Minibinder Variants Against a Protease-Family Domain from Cuscuta

The target is the ubiquitin-like protease family profile domain-containing protein from Cuscuta subgen. Cuscuta; the sequence shown may be one domain of it.

Target sequence: MTLIPYNTGNHWVLVAIDMAAETIYYLDSLGGIPSKDLEEIMNQGVTINHAQKSKKRLNLKWVRVMCPKQTGGVECGCFVMKYMKDIVSDVNRLK

Starting binder, the first parent sequence: SEKRWNLADGKLEVVADDGDGKRVTLTIEPLDPDFDPDNPKSRIRITMVDEKDGKVSTDSLEFRLKVKDLRISVRFSGNKFLFIIEFGPFNN

Folding the sequences together gives this model.
């Protein structure tokens, strides 16, 4: 399991990658969708690493995770921290 | 480029700056003085500092985990970067 805190400019989101499930989970405390730039960065980075190990191109499925949402405009960093702590404790929460 | 952090190296601090008023800092530090990578109760603090246009926001949280099962790397692509936190076990 790989956790990637990502800053989209002025907003923090979390990307979680399960290579065995070929799935990328997207957690956004504001309920947004992954930007095109983020999708390109993740697809390029994961595809290159996997191709070097298995010589097989990997097609990742993006899943938006139902997660606690912030009601204010400045709490996104602490939500990402809480998401990471919860996932480290129980990876099955992403189901 | 990629930098992989090992807890034998101690505290990790990585700064990424886009040159346009945006700076992000990731800090990972072991909190126990007798650090043991096989201890599943090791305390680790992860801190994210986000600076944009002079406004600073800091978020941190403590984790308890077996540090041998943790790898952290930073990848750079131009003025963009990613903090990559991998959780094991690693069976290489």
């Amino acid at each position: 399991m790989t956790l990637i805190p990502y800053n989209t400019g002025n907003h923090w989101v979390l990307v979680a990658i399960d290579m065995a499930a070929e799935t990328i989970y997207y957690l956004d405390s504001l309920g947004g969708i992954p930007s095109k730039d983020l999708e390109e960065i993740m697809n390029q980075g994961v595809t290159i690493n996997h191709a070097q190990k298995s010589k097989k191109r990997l097609n990742l499925k993006w899943v938006r995770v139902m997660c606690p949402k912030q009601t204010g405009g400045v709490e996104c960093g602490c939500f990402v921290m809480k998401y990471m702590k919860d996932i480290v404790s129980d990876v099955n929460r992403l189901k | 480029s990629e930098k992989r952090w090992n807890l034998a190296d101690g505290k990790l601090e990585v700064v990424a700056d886009d040159g346009d008023g945006k700076r992000v800092t990731l800090t990972i530090e072991p909190l126990d003085p007798d650090f043991d990578p096989d201890n599943p109760k090791s305390r680790i603090r992860i801190t994210m500092v986000d600076e944009k246009d002079g406004k600073v926001s800091t978020d941190s949280l403590e984790f308890r985990l077996k540090v041998k099962d943790l790898r952290i790397s930073v990848r750079f692509s131009g003025n963009k970067f990613l903090f990559i936190i991998e959780f094991g076990p690693f069976n290489n």

The structures and outcomes below are all computed, not measured; the binding effects are plausible, but they remain predictions.

1. Problem: R75 lies on the binder's strand 5. The variant carries R75A, which trades a long, positively charged side chain for a single methyl group. How does it compare with the parent sequence? Solution: It ranks about level, and the parent sequence stays. R75 only grazes the target's G45, and A75 only grazes the target's I41, so there is probably little at this position to lose. Elsewhere, the binder's E2 gains an H-bond to N49 and its S77 one to Q44, while its K22 loses an H-bond to the backbone of G9.

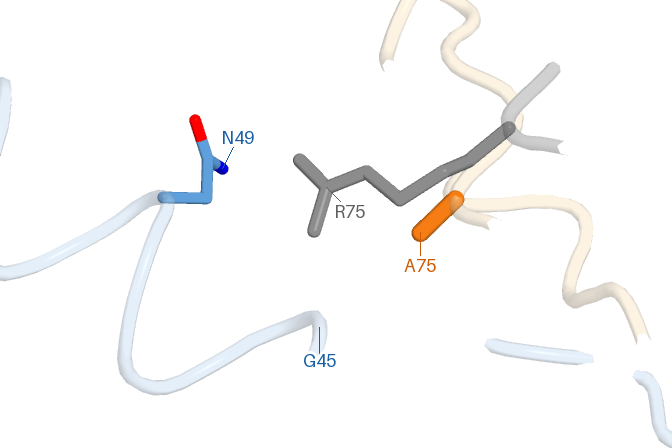
R75A, with the old side chain in gray, the new one in orange and the target's G45 and N49 in blue. Each close-up shows one of several predicted models, with close polar atoms joined by dashes; the text counts only contacts that most of the models share.

2. Problem: K80 is on strand 6 of the binder. The variant makes the change K80F, replacing a flexible positive charge with a neutral aromatic ring. Does the target accept the ring? Solution: The variant ranks lower, so K80 is kept. In the parent sequence K80 forms a salt bridge with the target's D37. Phenylalanine has no charge to offer that acid, which is a likely part of the cost. The model gives no reliable placement for F80, so its new contacts cannot be read.

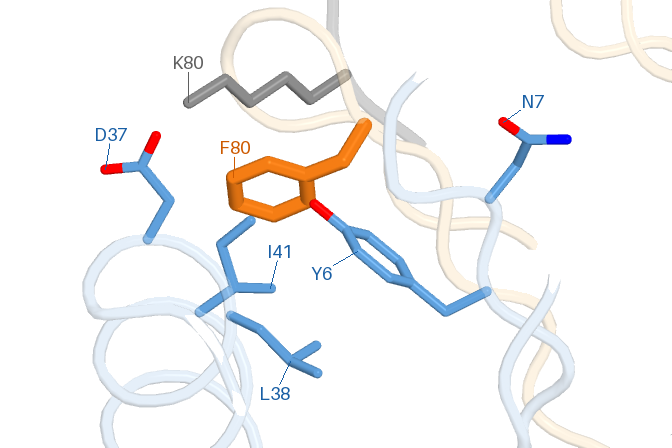
K80F, with the variant laid onto the earlier design's pose and the target's Y6, N7, D37, L38 and I41 drawn.

3. Problem: Also on strand 6, I85 becomes tryptophan in the variant I85W. Both side chains are largely hydrophobic, but the new one is far bulkier. What happens to predicted binding? Solution: It is weaker, and the change is dropped. I85 pairs backbone to backbone with the target's L3, and its side chain rests against P5. The larger ring system may not fit where isoleucine did, but the pose of W85 is too uncertain to show which contact suffers.

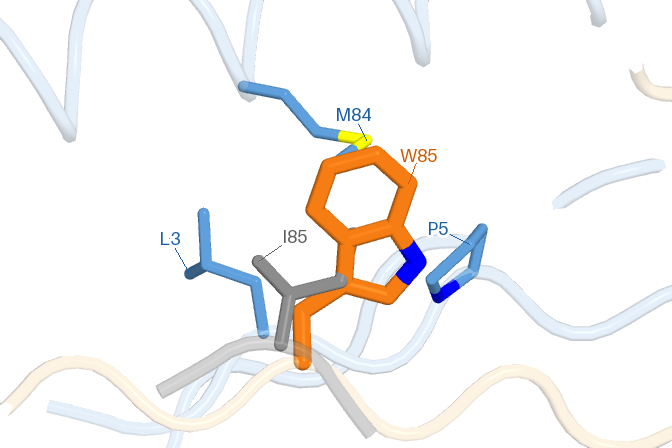
I85W, with the target's L3, P5 and M84 drawn.

4. Problem: L82, again on strand 6, is changed to its isomer in the variant L82I. The side chain keeps its size and greasy character but branches closer to the backbone. Is the difference noticeable? Solution: Hardly: the variant scores about the same, and the parent sequence stands. L82 packs against the target's I4, Y6, I41 and M42, and I82 keeps all of these except M42. The binder's K22 also loses its H-bond to the backbone of G9. Two hydrophobic side chains of equal size seem nearly interchangeable here.

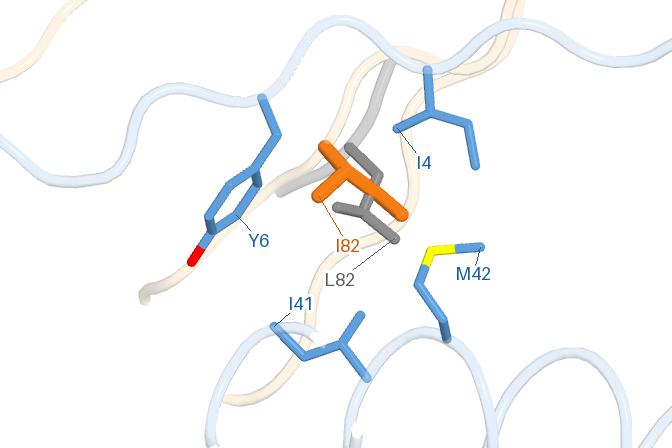
L82I, with the target's I4, Y6, I41 and M42 drawn.

5. Problem: L61 sits on strand 4. The variant L61V shortens this hydrophobic side chain by one carbon. Does the trimming help or hurt? Solution: The variant is predicted to bind more tightly, and V61 enters the new parent sequence. Leucine and valine both pack on the target's M81 and K85, so the local contacts do not explain the gain. Around them, the binder's F63 now packs on V88 and K80 on Y6 and T8, whereas K22 loses H-bonds to N7 and to the backbone of G9, and M48 no longer packs on P5. A shorter side chain may simply suit this spot better.

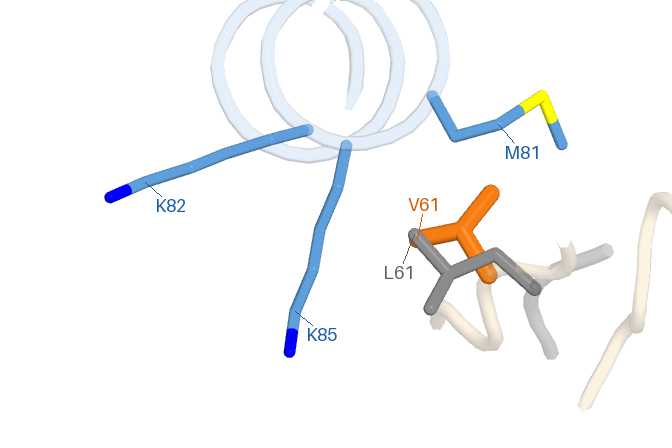
L61V, with the target's M81, K82 and K85 drawn.

6. Problem: Three changes arrive together: G10R in a loop, V56T on strand 4 and E86D on strand 6. The first adds a positive charge, the second swaps a hydrophobic side chain for a polar one, and the third shortens an acid. Where does the variant rank? Solution: It ranks higher, and all three changes are carried forward. Neither position 10 nor position 56 has a steady target contact before or after. E86 packs on the target's T2, while D86 only lightly touches M1 and T2. The binder's M48 gains packing on G77, but D59 loses its own packing there and L65 leaves V88. These contacts do not account for the improvement, and it cannot be assigned to any one change.

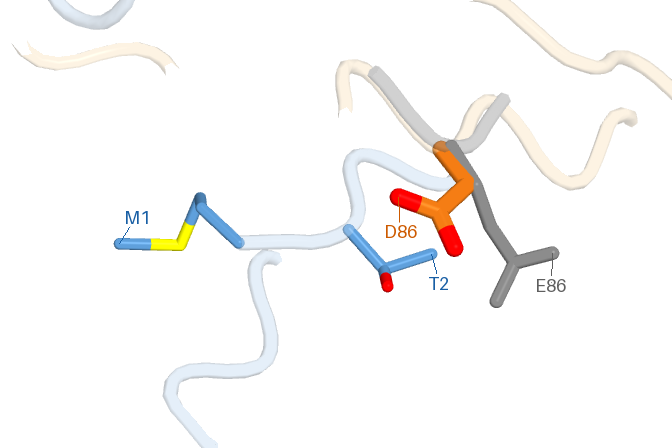
E86D, with the target's M1 and T2 drawn.

7. Problem: D86, the strand 6 residue, is now replaced by a large aromatic in the variant D86W. Can tryptophan make more of this position? Solution: Predicted binding is weaker, so D86 stays. W86 touches the target's M1 and T2 as lightly as the aspartate does, despite its size. Other contacts even increase: the binder's L65 packs on V88, I85 on L3, and F87 forms a backbone H-bond with M1. The contacts therefore do not explain the drop. One possibility is that the lost negative charge matters.

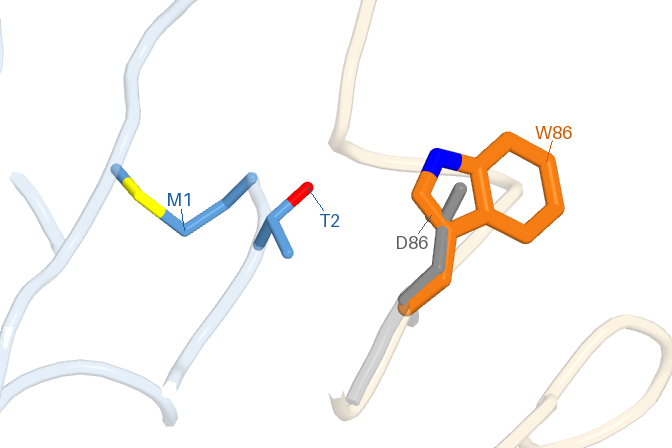
D86W, with the target's M1 and T2 drawn.

8. Problem: F83 is another strand 6 residue. The variant F83W exchanges one aromatic side chain for a larger one. Is aromatic character enough? Solution: It appears not to be. The variant scores far below the parent sequence and is set aside. F83 pairs through its backbone with the target's P5 and packs on P5 and W12. Tryptophan's extra bulk may be hard to place there, though W83 has no dependable modelled position to confirm this.

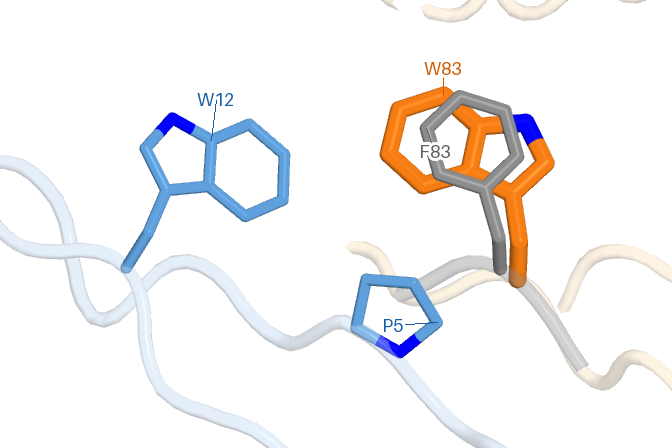
F83W, with the target's P5 and W12 drawn.

9. Problem: This variant combines V24N on strand 2, F63H on strand 4 and F81L on strand 6. Two hydrophobic side chains become polar, and a third loses its ring. What is the combined effect? Solution: The variant ranks far lower, and none of the changes is kept. In the parent sequence V24 packs on the target's W12, F63 packs on K85 and V88, and F81 packs on N7 and W12 while its backbone H-bonds with N7. Placing polar groups against hydrophobic surface is a plausible cost, but the new side chains are not confidently placed and the three effects cannot be separated.

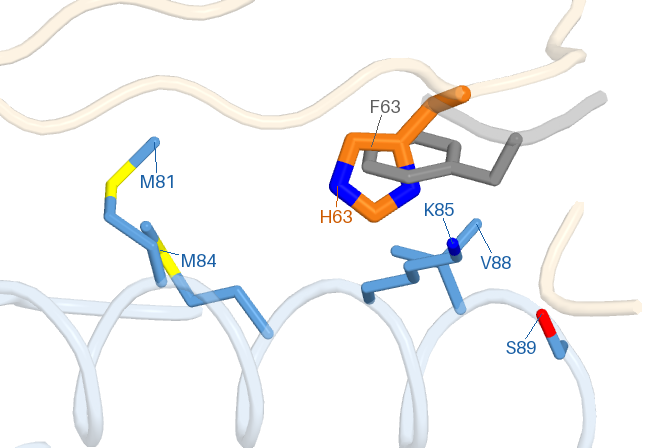
F63H, with the target's M81, M84, K85, V88 and S89 drawn.

10. Problem: Another set of three: D59A on strand 4, R75S on strand 5 and F81P on strand 6. An acid, a base and an aromatic are all replaced by smaller side chains. How does the variant fare? Solution: It is predicted to bind far more weakly, and the parent sequence remains. D59 packs on the target's C78 and H-bonds to its backbone, which alanine's side chain cannot do. F81 shares a backbone H-bond with N7, and proline lacks the backbone N-H that such pairing often uses. R75 only brushes I41 and Q44. Either of the first two losses could contribute, but the variant has no confident pose and does not isolate them.

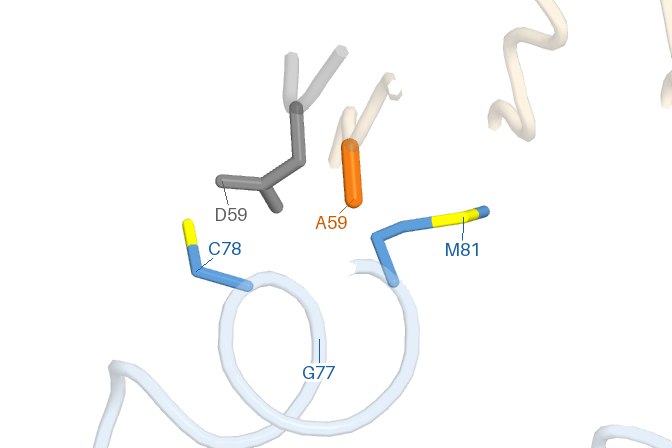
D59A, with the target's G77, C78 and M81 drawn.

11. Problem: The next variant joins T47D on strand 3, F63L on strand 4 and F81L on strand 6. Two aromatic rings give way to leucine, and a neutral residue becomes acidic. Is the combination tolerated? Solution: It is, with a rank about equal to the parent sequence, which is retained. L63 still packs on the target's K85 and V88. L81 keeps the backbone H-bond with N7 but loses the packing on N7 and W12. T47's faint contact with M81 disappears. The binder's D59 gains packing on G77 and M81, and L65 on V88, while M48 leaves G77 and K80 loses its salt bridge with D37. Gains and losses may roughly offset each other.

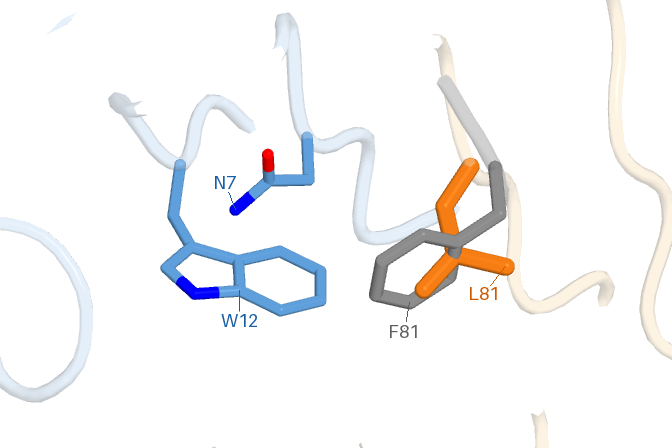
F81L, with the target's N7 and W12 drawn.

12. Problem: Position 86 on strand 6 is revisited with D86S, a small, polar but uncharged replacement. Does serine serve as well as aspartate? Solution: The variant ranks lower, and D86 is retained. S86 makes the same light touches to the target's M1 and T2. The binder's K52 gains an H-bond to N10 and I85 packs on L3, so the listed contacts again fail to explain the loss. Serine and tryptophan differ greatly in size, but both remove the negative charge, which may be what they lack.

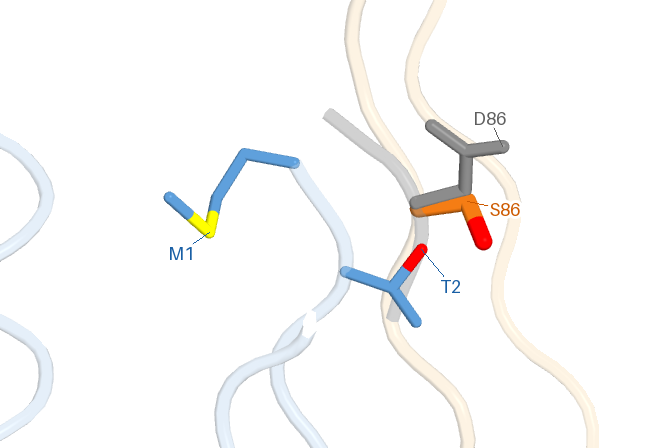
D86S, with the target's M1 and T2 drawn.

13. Problem: E62, on strand 4, is reversed in charge by the change E62R. Does the sign matter here? Solution: Apparently a great deal, since the variant scores far below the parent sequence and is not adopted. Both E62 and R62 only graze the target's K85, and the binder's D59 even gains packing on G77. The likely reason is charge: glutamate is opposite to the lysine, whereas arginine is like it.

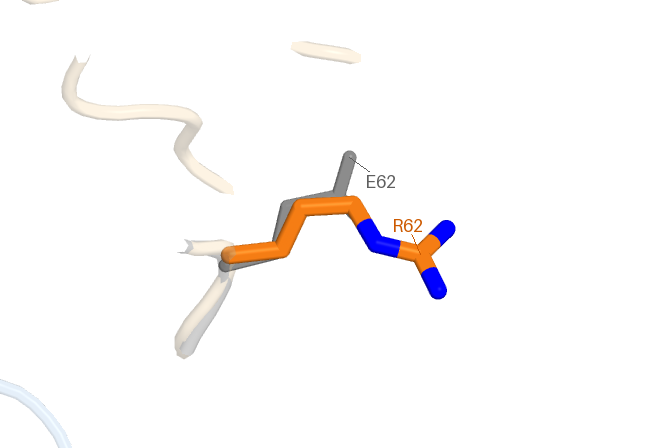
E62R, where no target residue is close enough to be drawn.

14. Problem: K22, on strand 2, becomes arginine in the variant K22R. The positive charge stays, but the side chain now ends in a broader, flatter group. Does that alter anything? Solution: Predicted binding is stronger, and R22 joins the parent sequence. K22 merely brushes the target's N7, while R22 H-bonds to the backbone of G9 and forms a salt bridge with E75. The binder's K52 also bridges to E75, and S77 packs on I41. Against this, M48 loses G77, and D50 now lies close to E75, a pairing of like charges. The added polar contacts probably outweigh these costs.

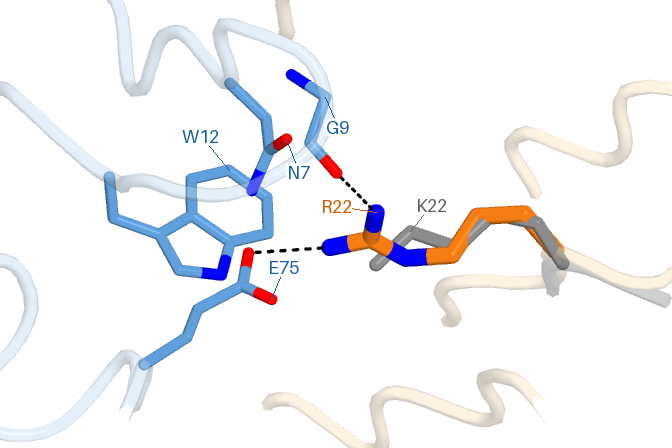
K22R, with the target's N7, G9, W12 and E75 drawn.

15. Problem: R64, on strand 4, undergoes the opposite exchange in the variant R64K. Is arginine preferred here too? Solution: No clear preference appears: the variant ranks about the same, and R64 is left in place. Both side chains make only slight contact with the target's V88, and both are positive, so little changes locally. The binder's K80 does lose its packing and salt bridge with D37, yet the ranking hardly moves.

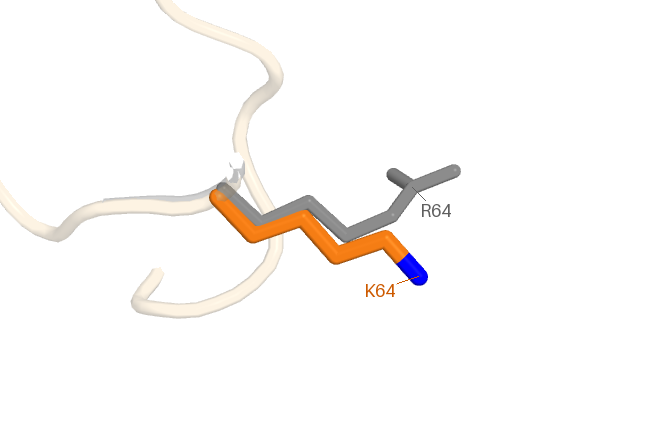
R64K, where no target residue is close enough to be drawn.

16. Problem: M48 on strand 3 is changed to leucine in the variant M48L, giving a hydrophobic side chain that is branched and less flexible. Can it stand in for methionine? Solution: Not fully; the variant is predicted to bind more weakly, and M48 is kept. Both residues pack on the target's W12 and M81. The difference appears nearby: the binder's R22 and K52 lose their salt bridges with E75, although R22 gains an H-bond to N7 and D50 is no longer close to E75. Losing the two salt bridges may explain the lower rank.

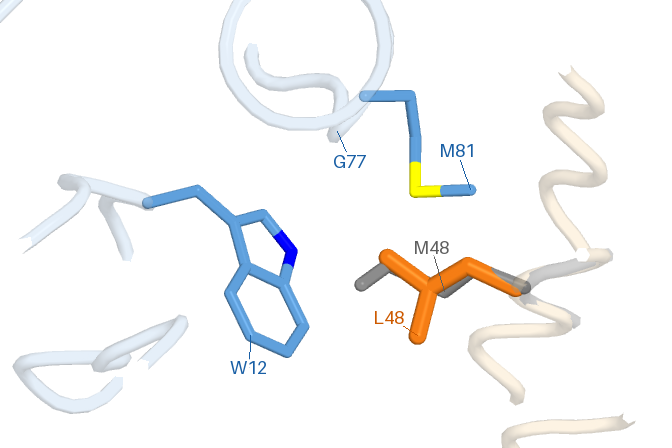
M48L, with the target's W12, G77 and M81 drawn.

The best design overall is therefore the parent sequence that holds R22, with G10R, K22R, V56T, L61V and E86D relative to the start. It ranks far above the starting binder, as a prediction.

Final binder: SEKRWNLADRKLEVVADDGDGRRVTLTIEPLDPDFDPDNPKSRIRITMVDEKDGKTSTDSVEFRLKVKDLRISVRFSGNKFLFIIDFGPFNN

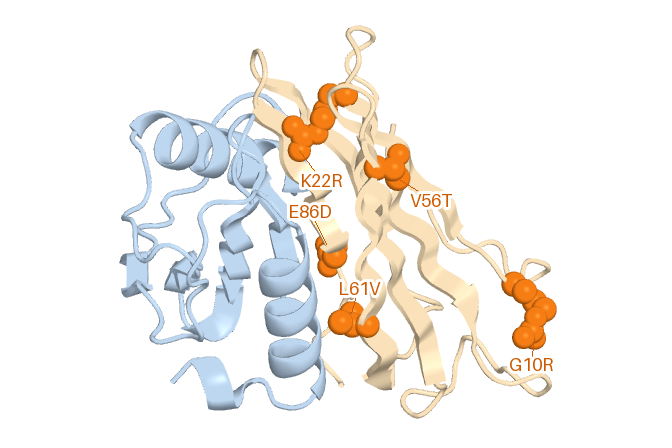
The whole final complex, with the target in pale blue, the binder in pale orange and the side chains that differ from the start as orange spheres.

What this target wants from a binder

The predictions favor a strand 6 that lies along the target's first residues, with F81, F83 and I85 pairing through their backbones with N7, P5 and L3. Tryptophan is disfavored at 83 and 85. At 82, leucine and isoleucine serve about equally. Position 81 is less clear: leucine is tolerated in one combination, while the combinations containing leucine with two polar changes, or proline, fare badly.

Around M81, K85 and V88, the predictions favor hydrophobic side chains of suitable size: valine over leucine at 61, and phenylalanine at 63, where leucine is tolerated in combination and histidine appears only in a failing set. M48, against W12 and M81, is preferred to leucine.

Charge needs matching by location. Arginine is favored at 22, where it reaches E75 and G9, with K52 also bridging to E75. Glutamate at 62 suits nearby K85, and arginine there should be avoided. Lysine at 80 is preferred to phenylalanine, although its salt bridge with D37 vanishes in two variants that rank about level, so that bridge may not be the whole reason. An acid at 86 outranks tryptophan and serine, for reasons the contacts leave open. D59 H-bonds to the backbone of C78, but its value is not tested alone.

Positions 64 and 75 touch the target lightly and tolerate the single changes R64K and R75A. The benefit of G10R, V56T and E86D belongs to the set, not to any one of them.